Student: The target is putidaredoxin from Nostocales, possibly a single domain of it.

Target sequence: MGNIKFVKENQEIVAADGANLRLKAVENGIDIYKFFGKMTNCGGAGQCTTCIVQITEGLENLSPRTDLETKKFKNKPDNYRLACQTLVNGPVTVITKP

Starting minibinder: PSTRDAIRRFDRLARSGSAAEVIREIGEKMLRLLHEQGRHEIRDDFREQMEMKLDDIRDGDMSDREALRRMRMMMMKVAGLQ

Predicted starting complex, target first:
């Protein structure tokens, strides 16, 4: 169990281990989508790549990157994740809309 | 003149050109328009989405037709800001 801290939103959410990062964000009113993602996101299926977040602390507490994430972020820093593909297993600090 | 003009050019070029070439050409026009309108966050998001579609075409993960359709939807969303 650990807290998910959303830096830009100044919110901290309690999450059980294995919680889906996208779902916890949406459930708590955290807007993770940029302009085009608001109308074309895949609802968490991972195909649209619009639920992008950056992890500033606690990257080791997250499920490993999926093959989809590795492919999509080949030119991005190692701490970029798709929230819909990310399970939280401890404390983590998140920047939305990096 | 300009967002609707870009969409008209996009539709014309998409009938006869490669999807990647059309997306690059018209995408750059859209980026300039968004920059000129001071919509820098939307411009950056547009660029990111455009580059992902070009990557998906290159890698065989998205058909030309689907990429063009999604690109056009983005352009229409921008047109709606007027």
């Amino acid at each position: 169990m650990g807290n998910i801290k959303f830096v830009k939103e100044n919110q901290e959410i309690v999450a059980a281990d294995g919680a889906n990062l996208r779902l916890k964000a949406v459930e708590n009113g955290i807007d993770i989508y940029k302009f085009f993602g608001k109308m074309t996101n895949c609802g968490g299926a991972g195909q649209c790549t619009t639920c992008i977040v950056q992890i500033t602390e606690g990257l080791e507490n997250l499920s490993p990157r999926t093959d989809l994430e590795t492919k999509k972020f080949k030119n991005k820093p190692d701490n970029y994740r798709l929230a819909c593909q990310t399970l939280v297993n401890g404390p983590v600090t998140v920047i939305t809309k990096p | 003149p300009s967002t609707r003009d870009a969409i008209r050019r996009f539709d014309r070029l998409a009938r006869s050109g490669s999807a990647a070439e059309v997306i690059r050409e018209i995408g750059e026009k859209m980026l300039r328009l968004l920059h000129e309108q001071g919509r820098h966050e939307i411009r950056d998001d547009f660029r990111e989405q455009m580059e992902m579609k070009l990557d998906d075409i290159r890698d065989g993960d998205m058909s030309d037709r689907e990429a063009l359709r999604r690109m056009r939807m983005m352009m229409m969303k921008v047109a709606g800001l007027q």

How does the binder sit?

Tutor: Every structure and outcome here is a computer prediction, not a laboratory measurement. The binder uses helices 3 and 4. Its Ile42, Phe46, Met74, Lys77, Val78 and Leu81 gather around the target's Phe35 and Phe36, while its Asp45 hydrogen-bonds to their backbone. Further along, binder Glu48, Asp59 and Asp61 form salt bridges with target Lys34, Lys74 and Lys71, respectively.

Student: Would the binder mutations Glu36Arg, Phe46Met and Asp55Gln be a step backward?

Tutor: No, a predicted step forward, and this design becomes the running best. On helix 3, Asp55 has no steady contact, whereas Gln55 hydrogen-bonds to target Asn75 and the backbone of target Lys71 and Lys72, and rests against target Lys74. Its longer amide can both donate and accept hydrogen bonds, which may explain the gain, though the mutations come together. Met46 keeps the contact with target Phe36, and binder position 36 stays off the interface.

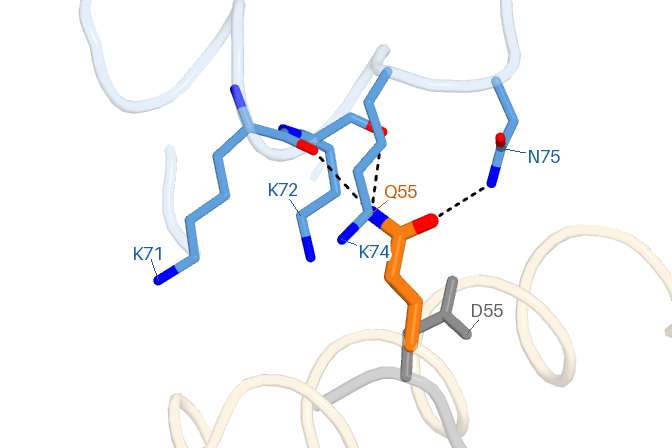
Asp55Gln beside target Lys71, Lys72, Lys74 and Asn75, with the old side chain gray, the new one orange and target residues blue. Only one of the repeated predictions is pictured each time, with dashes for its possible hydrogen bonds; the text goes by what most predictions agree on, which may be fewer bonds.

Student: Characterise the binding outcome of Asp56Gln with Asp59Glu.

Tutor: Impaired binding is predicted. Glu59 preserves the salt bridge to target Lys74, but neutral Gln56 gives up the one to target Lys72. Binder Gln55 also loses its backbone hydrogen bonds, so the cost may be spread along helix 3.

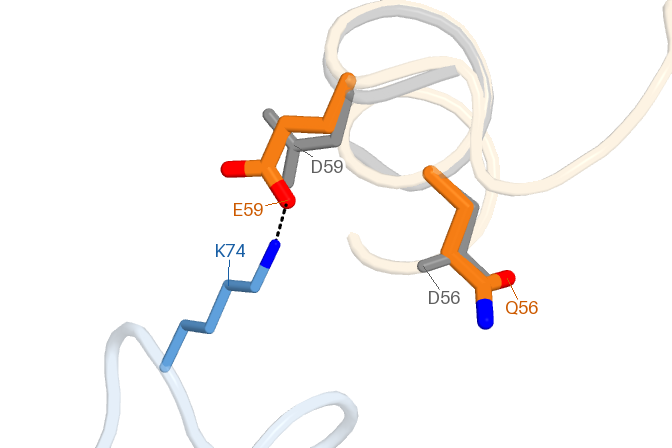
Asp59Glu and Asp56Gln with target Lys74, the old binder superimposed on the new pose.

Student: With Glu48Arg and Met74Ala, would the binder hold on more firmly?

Tutor: No, far less firmly in the prediction, which finds no reliable placement. Glu48 pairs with target Lys34 and Lys76, which arginine would probably repel. Alanine also removes most of the helix 4 side chain touching target Phe36. Either could be responsible.

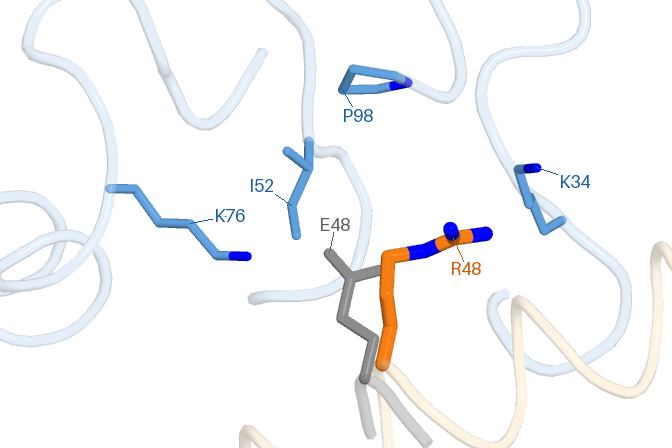
Glu48Arg with target Lys34, Ile52, Lys76 and Pro98.

Student: Classify Gln49Pro with Asp61Glu: enhancing, neutral or detrimental?

Tutor: Strongly detrimental to predicted affinity, leaving the docking uncertain. In the running best, Gln49 lies against target Phe36 and the loop residue Asp61 pairs with target Lys71. Glutamate keeps that charge, so I suspect the proline, which lacks the backbone hydrogen that helix 3 needs.

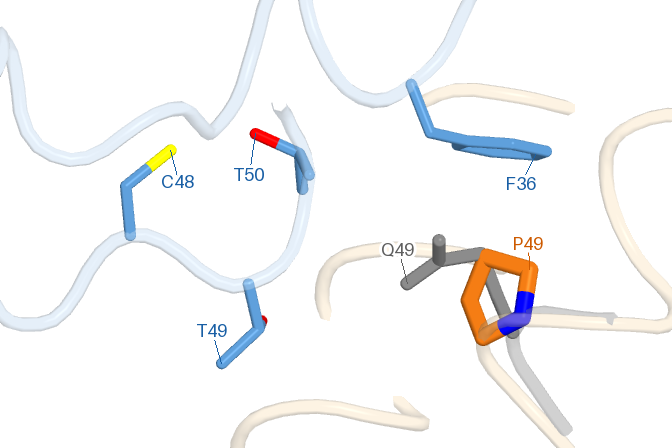
Gln49Pro with target Phe36, Cys48, Thr49 and Thr50.

Student: What do Asp45Gln and Gln55Tyr do to affinity?

Tutor: They reduce it, as modelled. Gln45 keeps the hydrogen bond to the backbone of target Phe35 but misses that to Phe36. Tyr55 makes no lasting contact where glutamine had its polar network. Both losses plausibly matter.

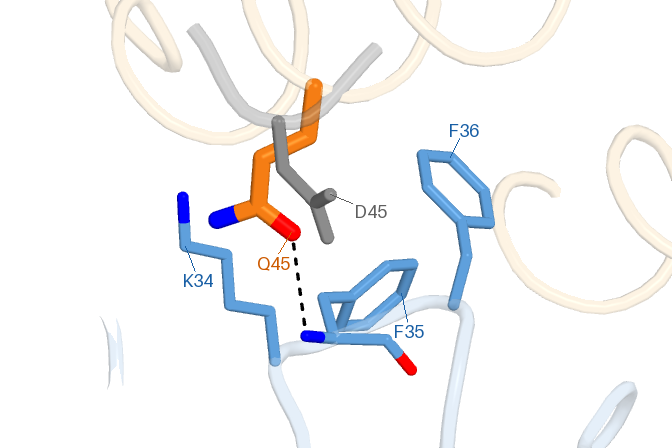
Asp45Gln with target Lys34, Phe35 and Phe36.

Student: What would you expect from Asp45Gln, Met52Asp and Val78Ser?

Tutor: Probably weaker binding. Gln45 again misses the backbone of target Phe36, and small, polar Ser78 only grazes the ring that valine covered. Position 52 trades packing on target Ile52 for a salt bridge to target Lys72, and binder Gln55 loses its backbone bonds. The new charge pair apparently cannot cover these losses.

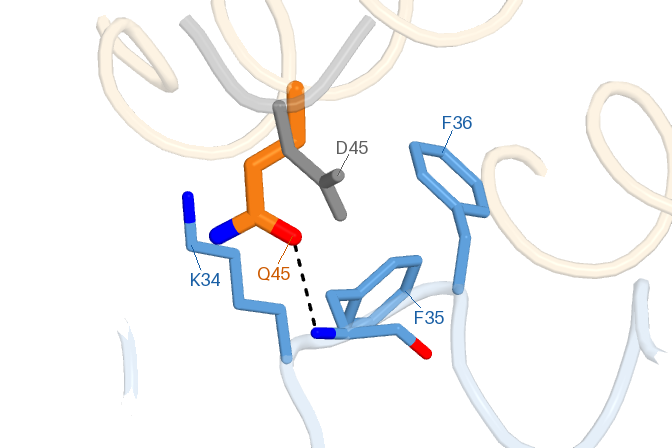
Asp45Gln with target Lys34, Phe35 and Phe36.

Student: Would Asp45Glu, Met52Phe and Gln55Asp be a step backward?

Tutor: No, the prediction is more like standing still, so the running best stays. Glu45 retains the backbone bonds to target Phe35 and Phe36. Phe52 reaches beyond target Ile52 to Thr49 and Lys72. However, Asp55 loses glutamine's contacts, and the salt bridges to target Lys34 and Lys74 disappear. Gains and losses may cancel.

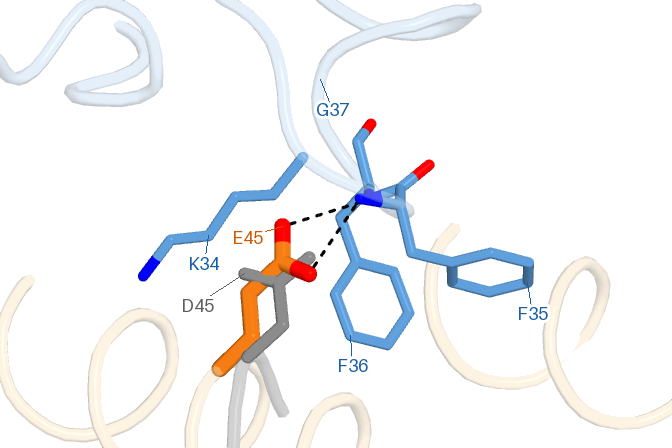
Asp45Glu with target Lys34, Phe35, Phe36 and Gly37.

Student: Characterise the outcome of Ile42Ser with Gln55Arg.

Tutor: Badly impaired binding, by the prediction. Ile42, on helix 3, touches both target Phe35 and Phe36, while serine reaches only Phe35. Arg55 replaces hydrogen bonds with a positive charge near target Lys72. Thinner packing and repulsion probably combine.

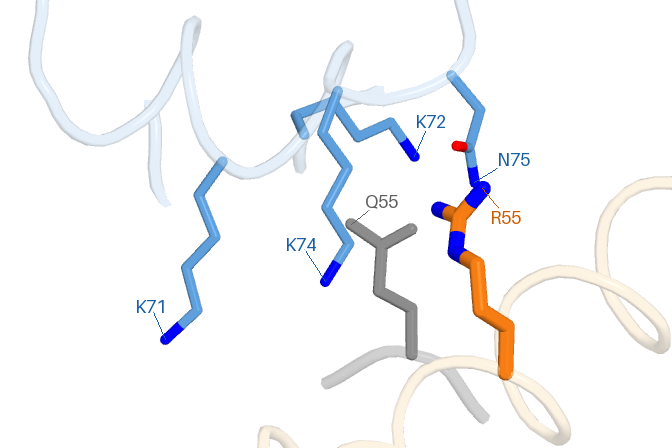
Gln55Arg with target Lys71, Lys72, Lys74 and Asn75.

Student: Would Ile42Phe, Asp56Ser and Met74Tyr give a firmer hold?

Tutor: No, a far looser one is expected, with no trustworthy bound arrangement. Ile42 and Met74 both meet target Phe36, and two rigid rings might crowd it. Serine also cannot replace Asp56's salt bridge to target Lys72. Without a dependable structure, these remain guesses.

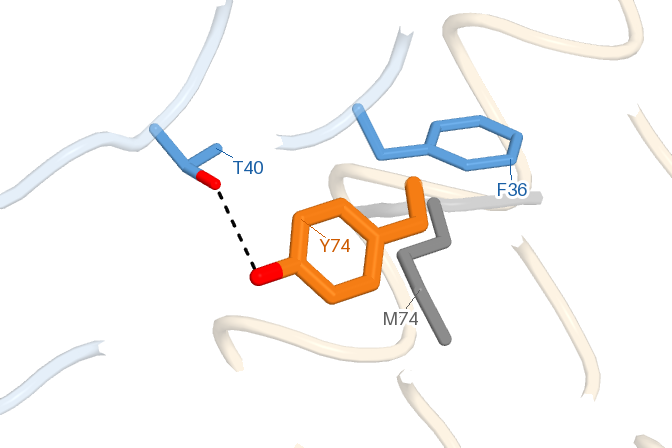
Met74Tyr with target Phe36 and Thr40.

Student: Are Gln49Asn and Asp59Met enhancing, neutral or detrimental?

Tutor: Detrimental to computed binding. The shorter Asn49 only brushes target Phe36 and Thr50. Uncharged Met59 abandons the salt bridge to target Lys74, and binder Gln55 loses part of its network. That lysine seems to prefer an acidic partner.

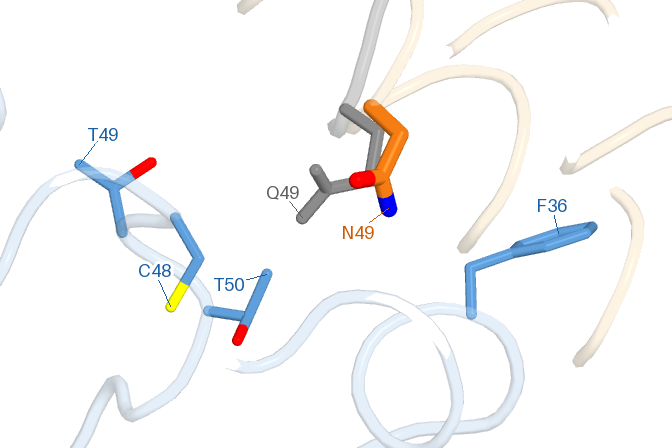
Gln49Asn with target Phe36, Cys48, Thr49 and Thr50.

Student: What do Ile42Val and Met74Trp do to affinity?

Tutor: They lower the predicted affinity. Val42 still touches target Phe35 and Phe36, and Trp74 still touches Phe36, but binder Lys77 slips off that ring. The contacts explain little; perhaps shape matters here as well as hydrophobicity.

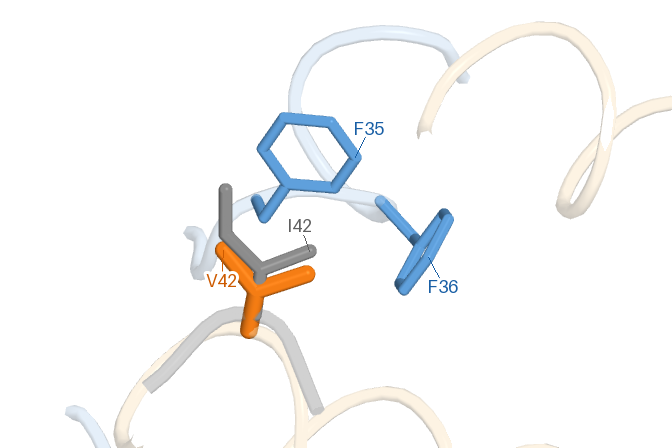
Ile42Val with target Phe35 and Phe36.

Student: What would you expect Met52Phe and Glu66Val to do?

Tutor: Probably strengthen binding, and both carry into the new running best. Methionine touches just target Ile52, whereas the broad ring also meets target Thr49, Lys72 and Phe73. Lysine's hydrocarbon stem offers a good surface for such packing. Position 66, on helix 4, has no steady contact either way, making Phe52 the likelier contributor, though it is not isolated.

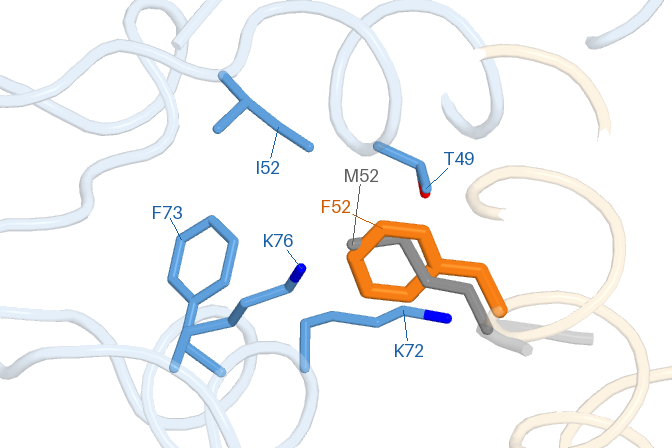
Met52Phe with target Thr49, Ile52, Lys72, Phe73 and Lys76.

Student: Would Asp45Tyr with Met73Tyr be a step backward?

Tutor: Yes, predicted binding worsens sharply, and no convincing complex emerges. Met73, on helix 4, only skims target Met39. Asp45 bonds to the backbone of target Phe35 and Phe36, so replacing its compact carboxylate with a bulky ring seems the likelier cause.

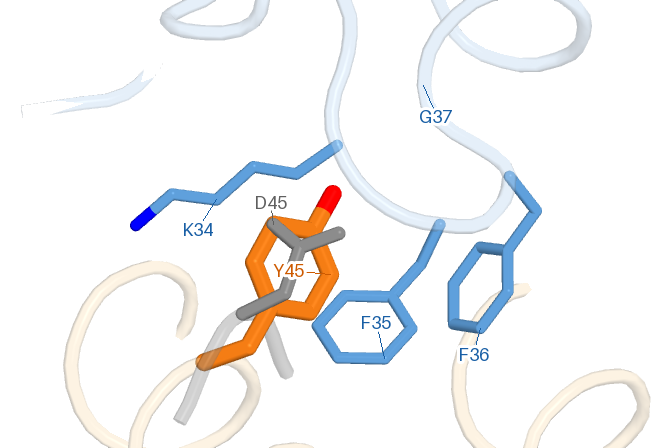
Asp45Tyr with target Lys34, Phe35, Phe36 and Gly37.

Student: Characterise Asp45Glu, Glu48Gln and Arg70Ala together.

Tutor: Impaired binding, as computed. Glu45 again preserves the backbone bonds, and position 70 has no steady contact before or after. Gln48 has glutamate's shape without its charge, and loses the salt bridges to target Lys34 and Lys76. That is the clearest suspect.

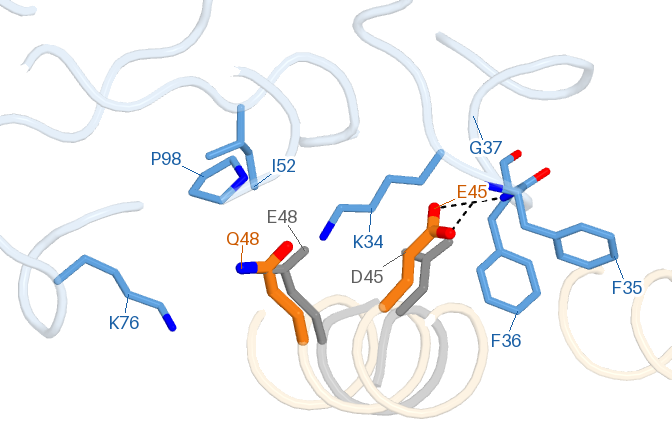
Asp45Glu and Glu48Gln with target Lys34, Phe35, Phe36, Gly37, Ile52, Lys76 and Pro98.

Student: Would Ile42Met and Lys77Trp make the binder hold more firmly?

Tutor: No, less firmly, by the prediction. Met42 keeps isoleucine's partners. On helix 4, Lys77 lies along target Phe35 and Met39, while tryptophan meets Phe36 and Met39. Binder Leu81 also leaves target Phe35, suggesting that the large ring disturbs neighbouring packing.

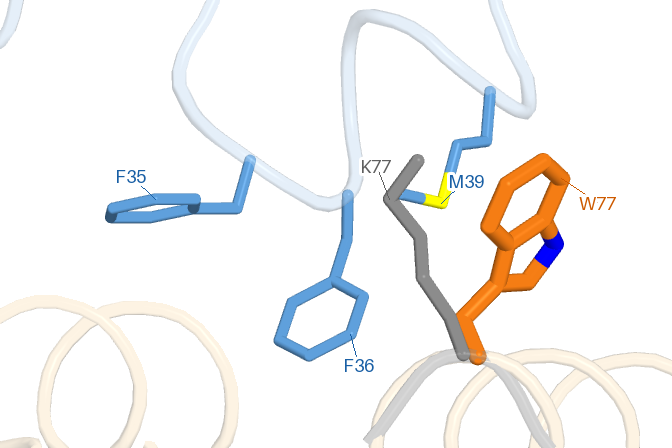
Lys77Trp with target Phe35, Phe36 and Met39.

Student: How would you classify Met46Phe, Gln49Tyr and Met73Thr?

Tutor: Strongly detrimental in the prediction, with no settled binding position. Met46 rests on target Phe36, while Gln49 and Met73 touch the target only lightly. The starting design accommodates Phe46, so crowding from Tyr49, alone or alongside it, is plausible but unproven.

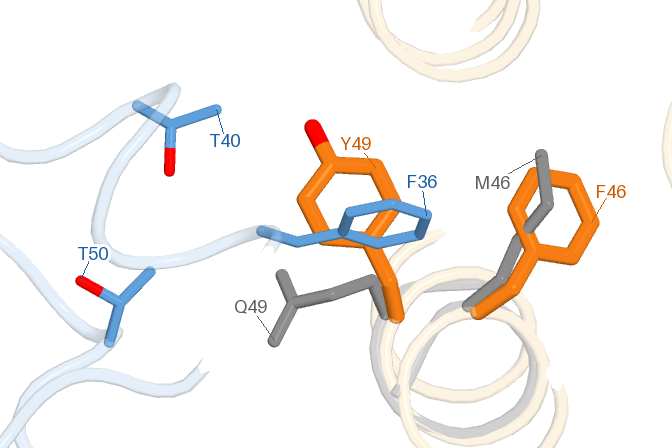
Gln49Tyr and Met46Phe with target Phe36, Thr40 and Thr50.

Student: What do Gln37Leu and Lys53Ile do to affinity?

Tutor: They raise the predicted affinity, and both join the running best. Neither position, on helices 2 and 3 respectively, has steady target contact before or after. Binder Phe52 trades target Thr49 for Lys76, and binder Asp56 loses its salt bridge. These contacts do not explain the gain, which may be indirect.

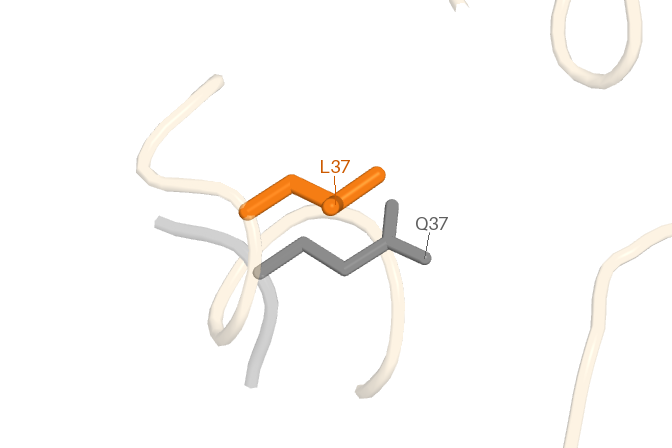
Gln37Leu, with no target residue near enough to be drawn.

Student: What would you expect from Gln55Tyr, Asp59Gln and Leu81Met?

Tutor: Probably weaker binding. Tyr55 and Gln59 both lean on target Lys71, but give up the hydrogen-bond network and the salt bridge to target Lys74. Met81 keeps leucine's contact with target Phe35. Simple packing seems a poor substitute for those polar interactions.

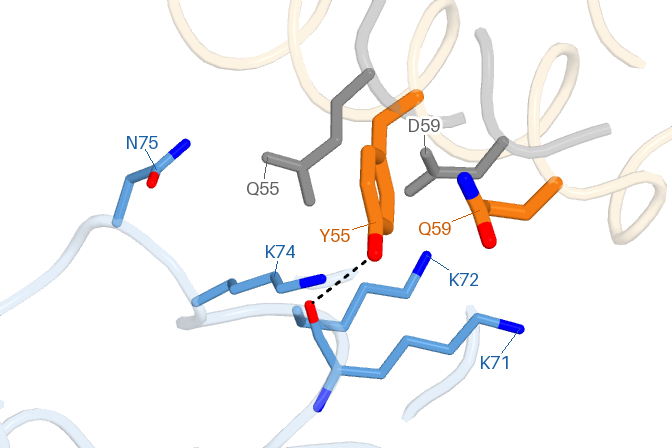
Gln55Tyr and Asp59Gln with target Lys71, Lys72, Lys74 and Asn75.

Student: Would Glu28Arg, Arg39Tyr and Gln55Asp be a step backward?

Tutor: Yes, modelled binding worsens. Positions 28, on helix 2, and 39, in a loop, stay off the interface. Asp55 bonds to target Asn75 but loses the backbone of target Lys71 and Lys72, probably because it is shorter and cannot donate hydrogen bonds.

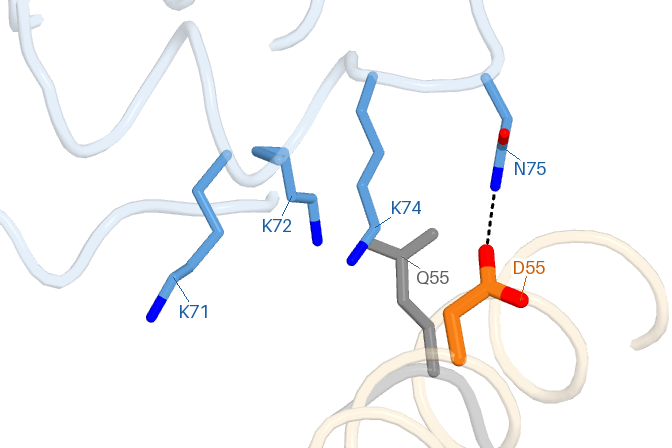
Gln55Asp with target Lys71, Lys72, Lys74 and Asn75.

Student: Which design is best overall?

Tutor: The one carrying Glu36Arg, Gln37Leu, Phe46Met, Met52Phe, Lys53Ile, Asp55Gln and Glu66Val. Its predicted binding is far better than the start's, and its interface is modelled with confidence.

Final sequence: PSTRDAIRRFDRLARSGSAAEVIREIGEKMLRLLHRLGRHEIRDDMREQMEFILQDIRDGDMSDRVALRRMRMMMMKVAGLQ

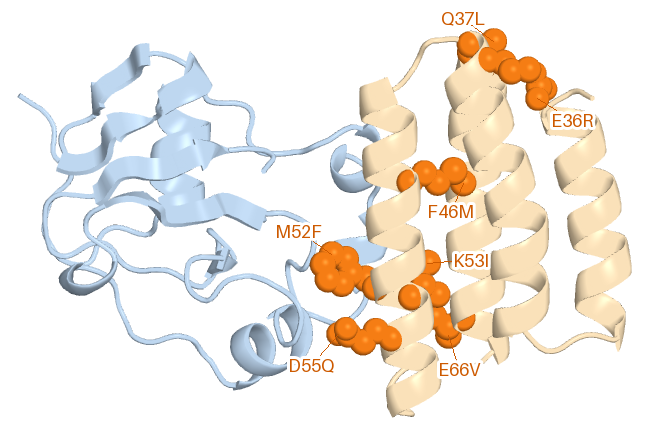
The whole final complex, target pale blue and binder pale orange, with side chains that differ from the start as orange spheres.

Student: What does this target want from a binder?

Tutor: The predictions favor a close-fitting cover for target Phe35 and Phe36, made from binder Ile42, Met46, Met74, Val78, Leu81 and the stem of Lys77, with an acid at binder position 45 bonding to their backbone. They favor phenylalanine at binder position 52, against target Ile52, and glutamine at 55, reaching the backbone of target Lys71 and Lys72. Acids at binder positions 48, 59 and 61 complement the target's lysines.

They disfavor designs with arginine at 48 or 55, neutral replacements at 45, 48 or 59, proline in helix 3, and shrunken side chains or extra bulky rings around the target's phenylalanine pair. Since every design changes several residues, each single-position preference remains an inference.